The target, a universal stress protein from Planococcaceae: MYQHVLVAIDGSDHSKRAAQHAIQLVEGTPQAQVTIICAVDYGKSERESNRGLTSEQIAEAARDYLAPFEDIFHQAGVRVKSVIVHGAPGPAIVSHANEHPYDIVIIGSRGLNPVQEFVLGSVSHKVAKRVKVPVLVIK

The starting design, an 86-residue minibinder: MSIIEKIKEEIKELNLEDLSVEEAFDKFADLLMKNGVKSEEYVEELFSEFIKQLLKQKGEEAKDEIGEYAQNYHFLFMLMVIIANQ

The site combined a nonpolar stretch of the target, including Val40, Leu53, Ile58, Ala61, Ala62 and Tyr65, with the loop around Gly11 and charged residues such as Asp41, Lys44, Arg51 and Lys126. The binder laid its fourth helix across this surface, with further contacts from its second and third helices. All structures and binding outcomes here were computed, not measured. Each candidate was built on the best design so far, the incumbent, and compared with it.

The first candidate, with Lys52 to Ala, Lys63 to Ala and His74 to Phe, was predicted to be a comparable hit to the starting design. On the fourth helix, His74 had only grazed the target, whereas Phe74 rested against its Gly11, Ser12 and Arg110. Ala63 kept the contact with target Phe118, and Ala52 added little. The extra packing brought no clear net gain, so the starting design stayed.

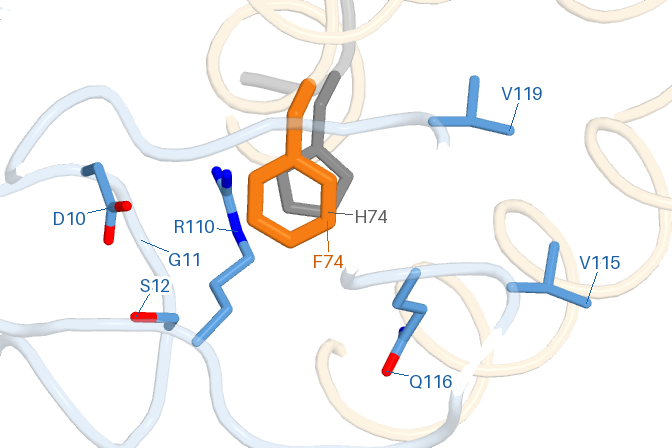
His74 to Phe near target Gly11, Ser12 and Arg110, with the old side chain gray, the new one orange and target residues blue. These views use one predicted model apiece and draw its polar contacts as dashes; the description keeps to bonds found in a majority of the models.

The form with Ser48 to Asn and Asn72 to Ser performed on a par with the incumbent in the predictions. Both new side chains made lighter contacts, Asn48 with target Val115 and Ser72 with target Asp41 and Pro89. A new salt bridge from binder Asp26 to target Arg51 may have compensated. Neither substitution was kept.

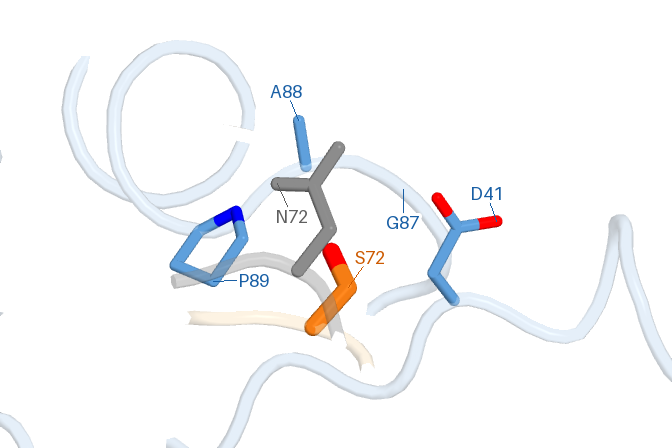
Asn72 to Ser beside target Asp41, Ala88 and Pro89.

The predicted effect of Phe75 to Ser with Leu79 to Ala was strongly unfavorable, and the binder could not be placed reliably. Phe75 had covered target Asp10, Gly11, Cys38, Val40 and Tyr65, while Leu79, a helical turn away, met target Val40, Ala61 and Ala62. Shrinking both probably removed much of the interface's hydrophobic center.

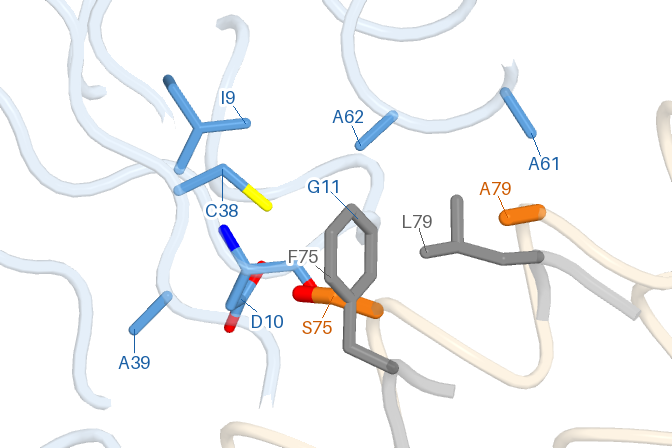
Phe75 to Ser and Leu79 to Ala, with target Gly11, Cys38, Ala61 and Ala62.

With the incumbent as the baseline, Glu22 to Pro, Phe47 to Tyr and Gln71 to His lowered predicted affinity. Glu22 had touched target Lys44, and Gln71 target Val119 and Val123. Proline may have disturbed the second helix, but without a trustworthy model of the complex, the cause stayed open.

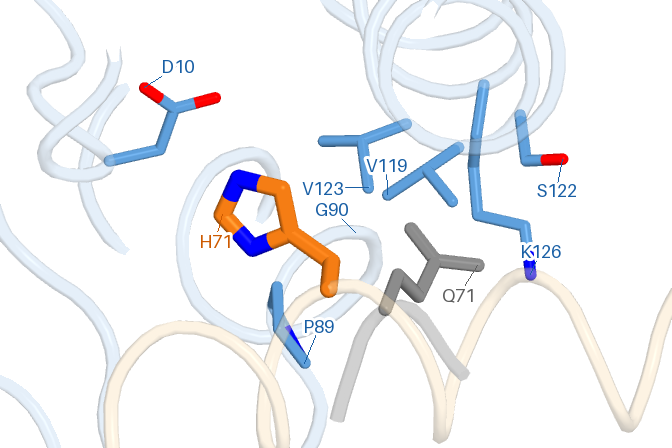
Gln71 to His, with target Val119, Val123 and Lys126.

For predicted binding, combining Lys52 to Ala, Gln71 to Asp, Asn72 to Ser and His74 to Phe was beneficial. Where Gln71 had simply leaned on target valines, Asp71 made a hydrogen bond to target Ser122 and a salt bridge with target Lys126. Ser72 hydrogen-bonded to target Asp41, and Phe74 again covered the target's Gly11 loop. The other three substitutions had appeared in neutral candidates, making the new charge pair a plausible explanation, though it was not tested alone. This candidate became the incumbent.

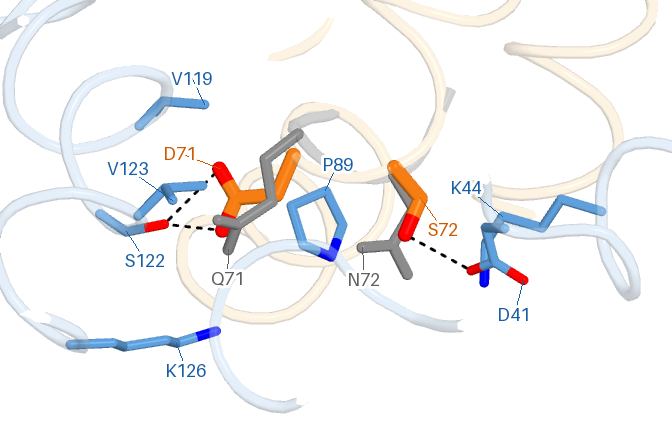
Gln71 to Asp and Asn72 to Ser among target Asp41, Lys44, Ser122 and Lys126.

The binder with Asp26 to Trp, Phe47 to Val and Asp71 to Ile was a far weaker predicted hit than the incumbent. Ile71 lay against target Pro89 and Val123, but a hydrocarbon could not replace the aspartate's polar bonds. Val47 lost the phenylalanine's contact with target Leu120. Trp26 spread over target Arg47, Glu48 and Arg51, apparently without making up the difference.

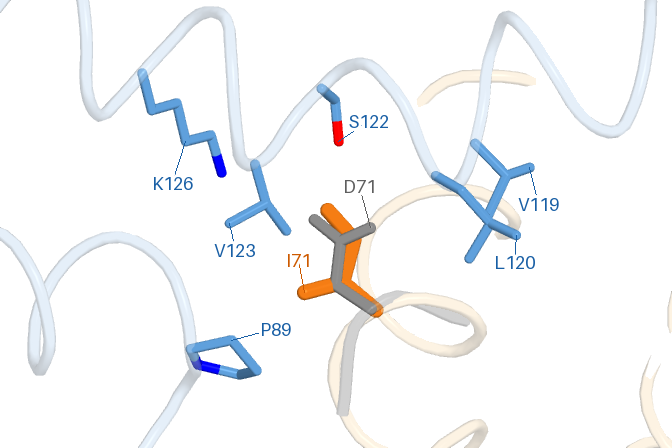
Asp71 to Ile near target Pro89, Ser122, Val123 and Lys126.

Against the target, the form with Glu22 to Lys and Asp26 to Asn was computed to perform far worse. Glu22 had paired with target Arg47; Lys22 paired with target Asp41 instead. The binder shifted, and its Asp71 lost the hydrogen bond to target Ser122. Removing two acids from the second helix likely made it a poorer match for the target's nearby arginines.

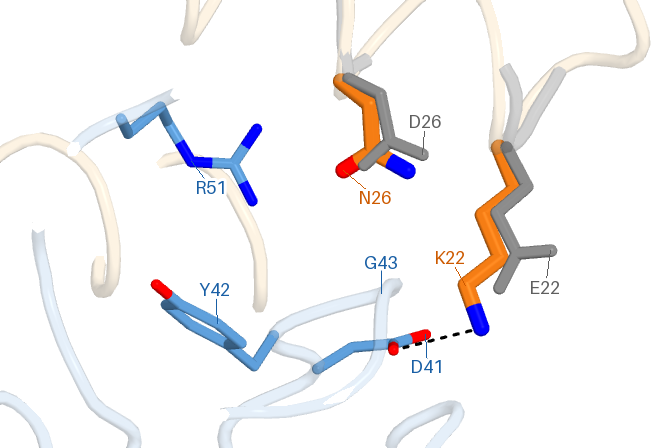
Asp26 to Asn and Glu22 to Lys near target Asp41, Gly43 and Arg51, with the old binder overlaid on the new pose.

Asp30 to Thr, Ala52 to Phe and Leu79 to Arg had a very unfavorable effect on modelled binding, and no convincing bound arrangement emerged. Threonine could not reproduce Asp30's salt bridge with target Arg51, and arginine brought a charge to where Leu79 had met target Ala61 and Ala62. Either could have been costly.

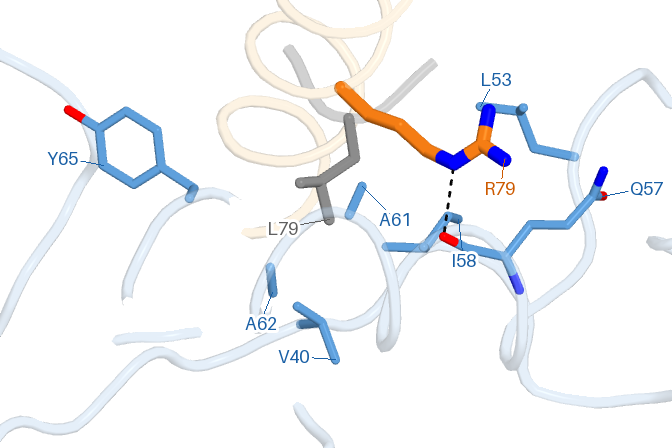
Leu79 to Arg, with target Val40, Ala61, Ala62 and Tyr65.

Relative to the incumbent, Tyr69 to Asn and Met78 to Ile raised predicted affinity. Asn69 turned a packing contact with target Lys44 into a hydrogen bond. Farther along the fourth helix, Met78 had barely reached target Gly11, whereas Ile78 settled against target Tyr65. An amide suits a lysine and a branched hydrocarbon suits an aromatic ring, so either may have helped. Both were carried forward.

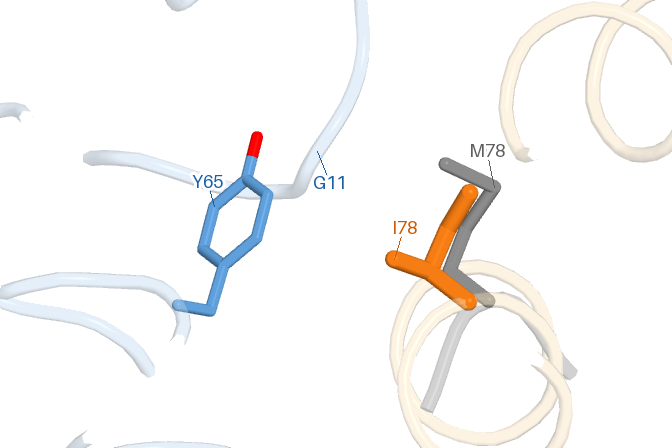
Met78 to Ile near target Gly11 and Tyr65.

For binding to the target, Ser48 to Asn with Ile82 to Ala was predicted to be neutral. Position 48 traded a backbone hydrogen bond with target Gln116 for a faint touch on target Leu112, and Ala82 gave up the isoleucine's contact with target Tyr65. Binder Glu40 gained a hydrogen bond to that tyrosine, perhaps offsetting the losses. The incumbent stood.

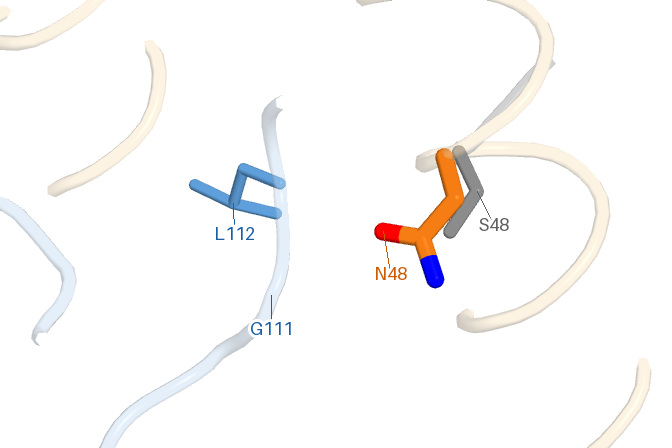
Ser48 to Asn beside target Gly111 and Leu112.

The candidate with Ser48 to Met, Ser72 to His and Ile83 to Leu was a weaker predicted hit. Leu83 met the same target residues as Ile83, and His72 still hydrogen-bonded to target Asp41. However, Met48 lost the bond to target Gln116, while binder Glu68 and Asn69 lost their polar links to target Lys126 and Lys44, respectively. Those losses may explain the decline.

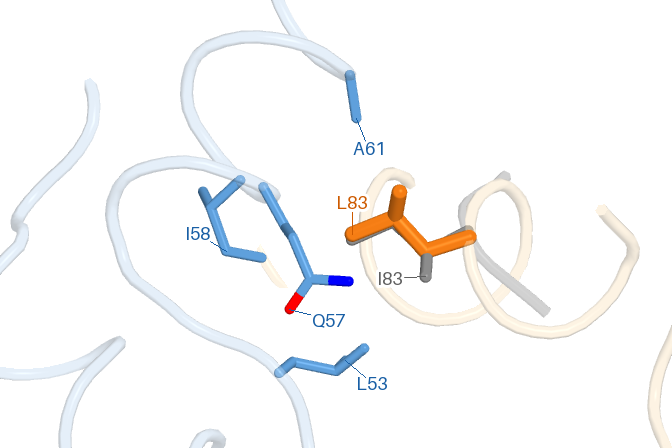
Ile83 to Leu among target Leu53, Gln57, Ile58 and Ala61.

The form carrying Glu23 to Ala, Glu44 to Leu, Ala70 to Gly and Leu79 to Pro was predicted to perform far worse, with no dependable placement on the target. Glycine and proline both tend to destabilize helices, and here both fell in the main binding helix. Leucine also could not supply Glu44's hydrogen bond to the backbone of target Asp13.

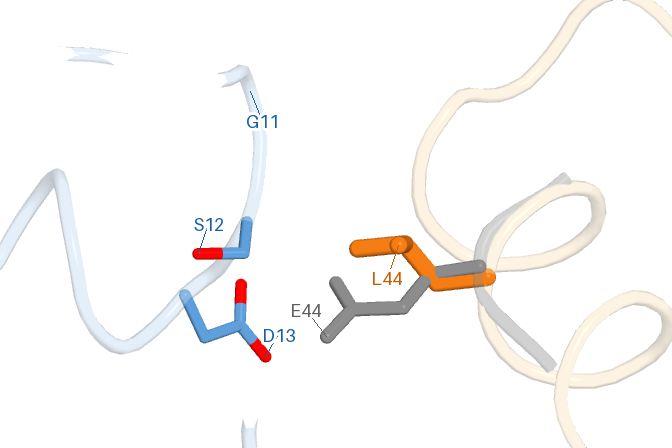
Glu44 to Leu near target Gly11, Ser12 and Asp13, with the variant overlaid on the earlier design's pose.

The computed effect of Ala29 to Asp, Glu44 to His, Ile66 to Trp and Ser72 to His was sharply unfavorable. His72 lacked the serine's hydrogen bond to target Asp41, and His44 bonded to the target backbone at Gly11 instead of Asp13. The binder moved, with Asp29 taking over target Arg51 from Asp30, and Glu22 losing its salt bridge with target Lys44. Trp66 made no lasting contact. No single substitution could be blamed.

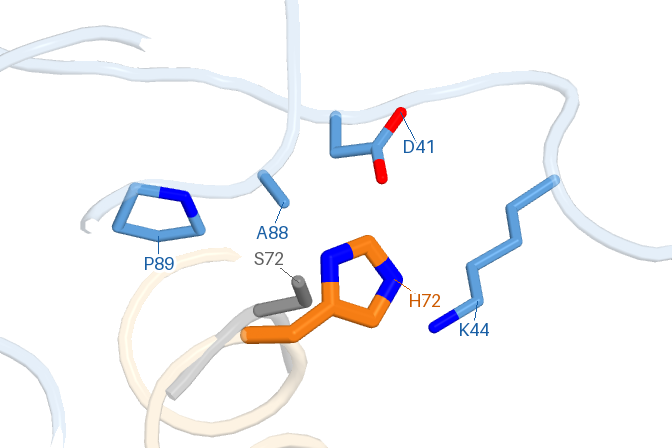
Ser72 to His near target Asp41, Lys44 and Pro89.

Taking the incumbent as the baseline, Tyr42 to Asp, Ser48 to Asn and Ile82 to Ala raised expected affinity, and all three were kept. Asn48 now nestled against target Leu112, and binder Glu40 again hydrogen-bonded to target Tyr65. The latter two substitutions had been neutral together on this same incumbent, so Asp42 appeared to tip the balance. Yet neither tyrosine nor aspartate at this third-helix position steadily touched the target, so direct contacts did not explain its effect.

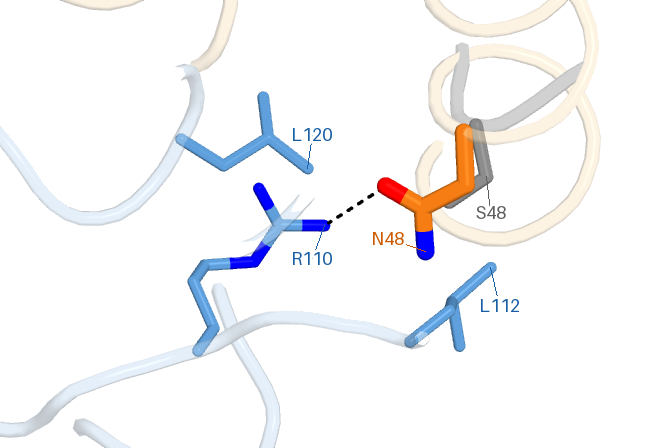
Ser48 to Asn, with target Arg110, Leu112 and Leu120.

For predicted binding, Phe25 to Gln with Glu44 to Phe was highly detrimental. Glu44 had fitted against target Ser12 and bonded to the backbone of target Asp13, while Phe44 only skimmed target Arg110. Position 25 had no stable target contact in either form, though losing its ring might have affected the binder's own fold.

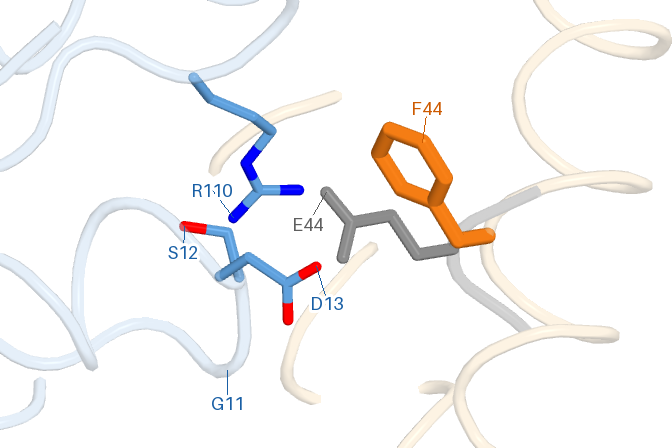
Glu44 to Phe beside target Ser12, Asp13 and Arg110.

The binder with Glu40 to Val, Asn48 to Trp and Lys63 to Met was modelled as a weaker hit than the incumbent. Trp48 reached target Gln116 and Leu120, and Met63 reached target Phe118. Val40, however, gave up a salt bridge with target Lys16 and the hydrogen bond to target Tyr65. The new packing seemingly did not repay the lost polar bonds.

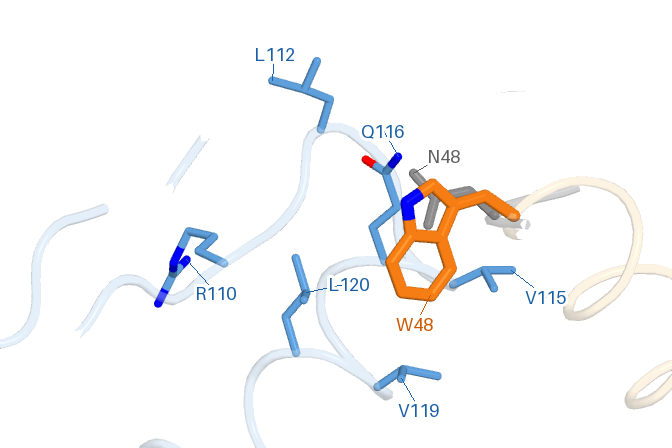
Asn48 to Trp among target Leu112, Gln116 and Leu120.

Against the target, the form with Ala29 to Met and Glu44 to Gln was predicted to perform worse. Met29 gained packing against target Glu48 and Arg51, but Gln44 left the target's Ser12 and Asp13 and only brushed its Leu112. Glutamine is nearly the same size as glutamate, which suggests that the carboxylate mattered, although the two substitutions were not separated.

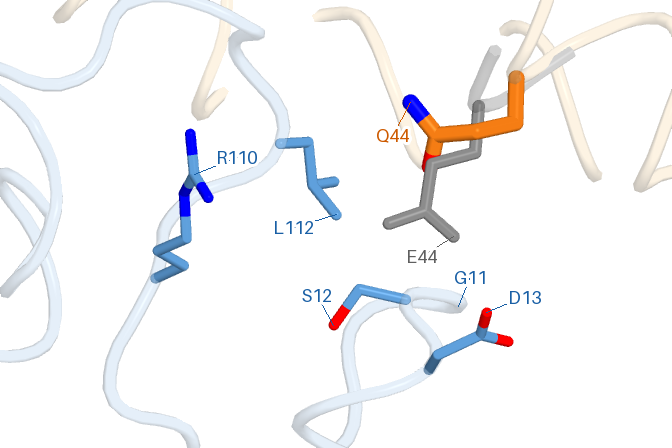
Glu44 to Gln near target Ser12, Asp13 and Leu112.

The best design overall came from the candidate that added Tyr42 to Asp, Ser48 to Asn and Ile82 to Ala: MSIIEKIKEEIKELNLEDLSVEEAFDKFADLLMKNGVKSEEDVEELFNEFIAQLLKQKGEEAKDEIGENADSYFFLFILMVAIANQ

It also inherited Ala52, Asn69, Asp71, Ser72, Phe74 and Ile78. Its predicted binding was far better than the starting design's, and its interface was modelled with confidence.

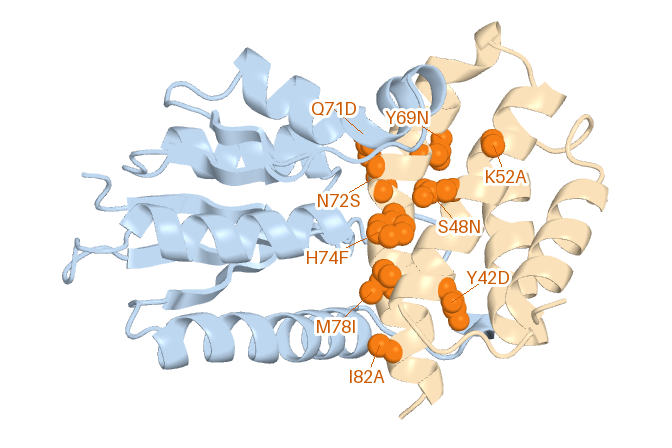
The final complex, with the target pale blue, the binder pale orange and side chains that differ from the start as orange spheres.

For this target, the predictions favored a helix with a hydrophobic face: Phe74 and Phe75 over the target's Gly11 loop, Ile78 against its Tyr65, Leu79 on its Ala61 and Ala62, and Ile83 by its Leu53. Earlier on that helix they favored short polar side chains, with Asn69, Asp71 and Ser72 hydrogen-bonding to target Lys44, Ser122 and Asp41, respectively. On the neighboring helices they favored acids: Glu22 for target Lys44, Asp30 for target Arg51, Glu40 and Glu41 for target Lys16, and Glu44 for the backbone of target Asp13.

Because substitutions came in groups, the warnings for individual positions are inferences. Still, every candidate that replaced binder Glu22, Glu44 or Leu79, or put histidine at position 72, fared worse in the predictions. They argued against shrinking or charging the hydrophobic center, putting proline in the contacting helices, and trading well-placed polar bonds for nonpolar bulk.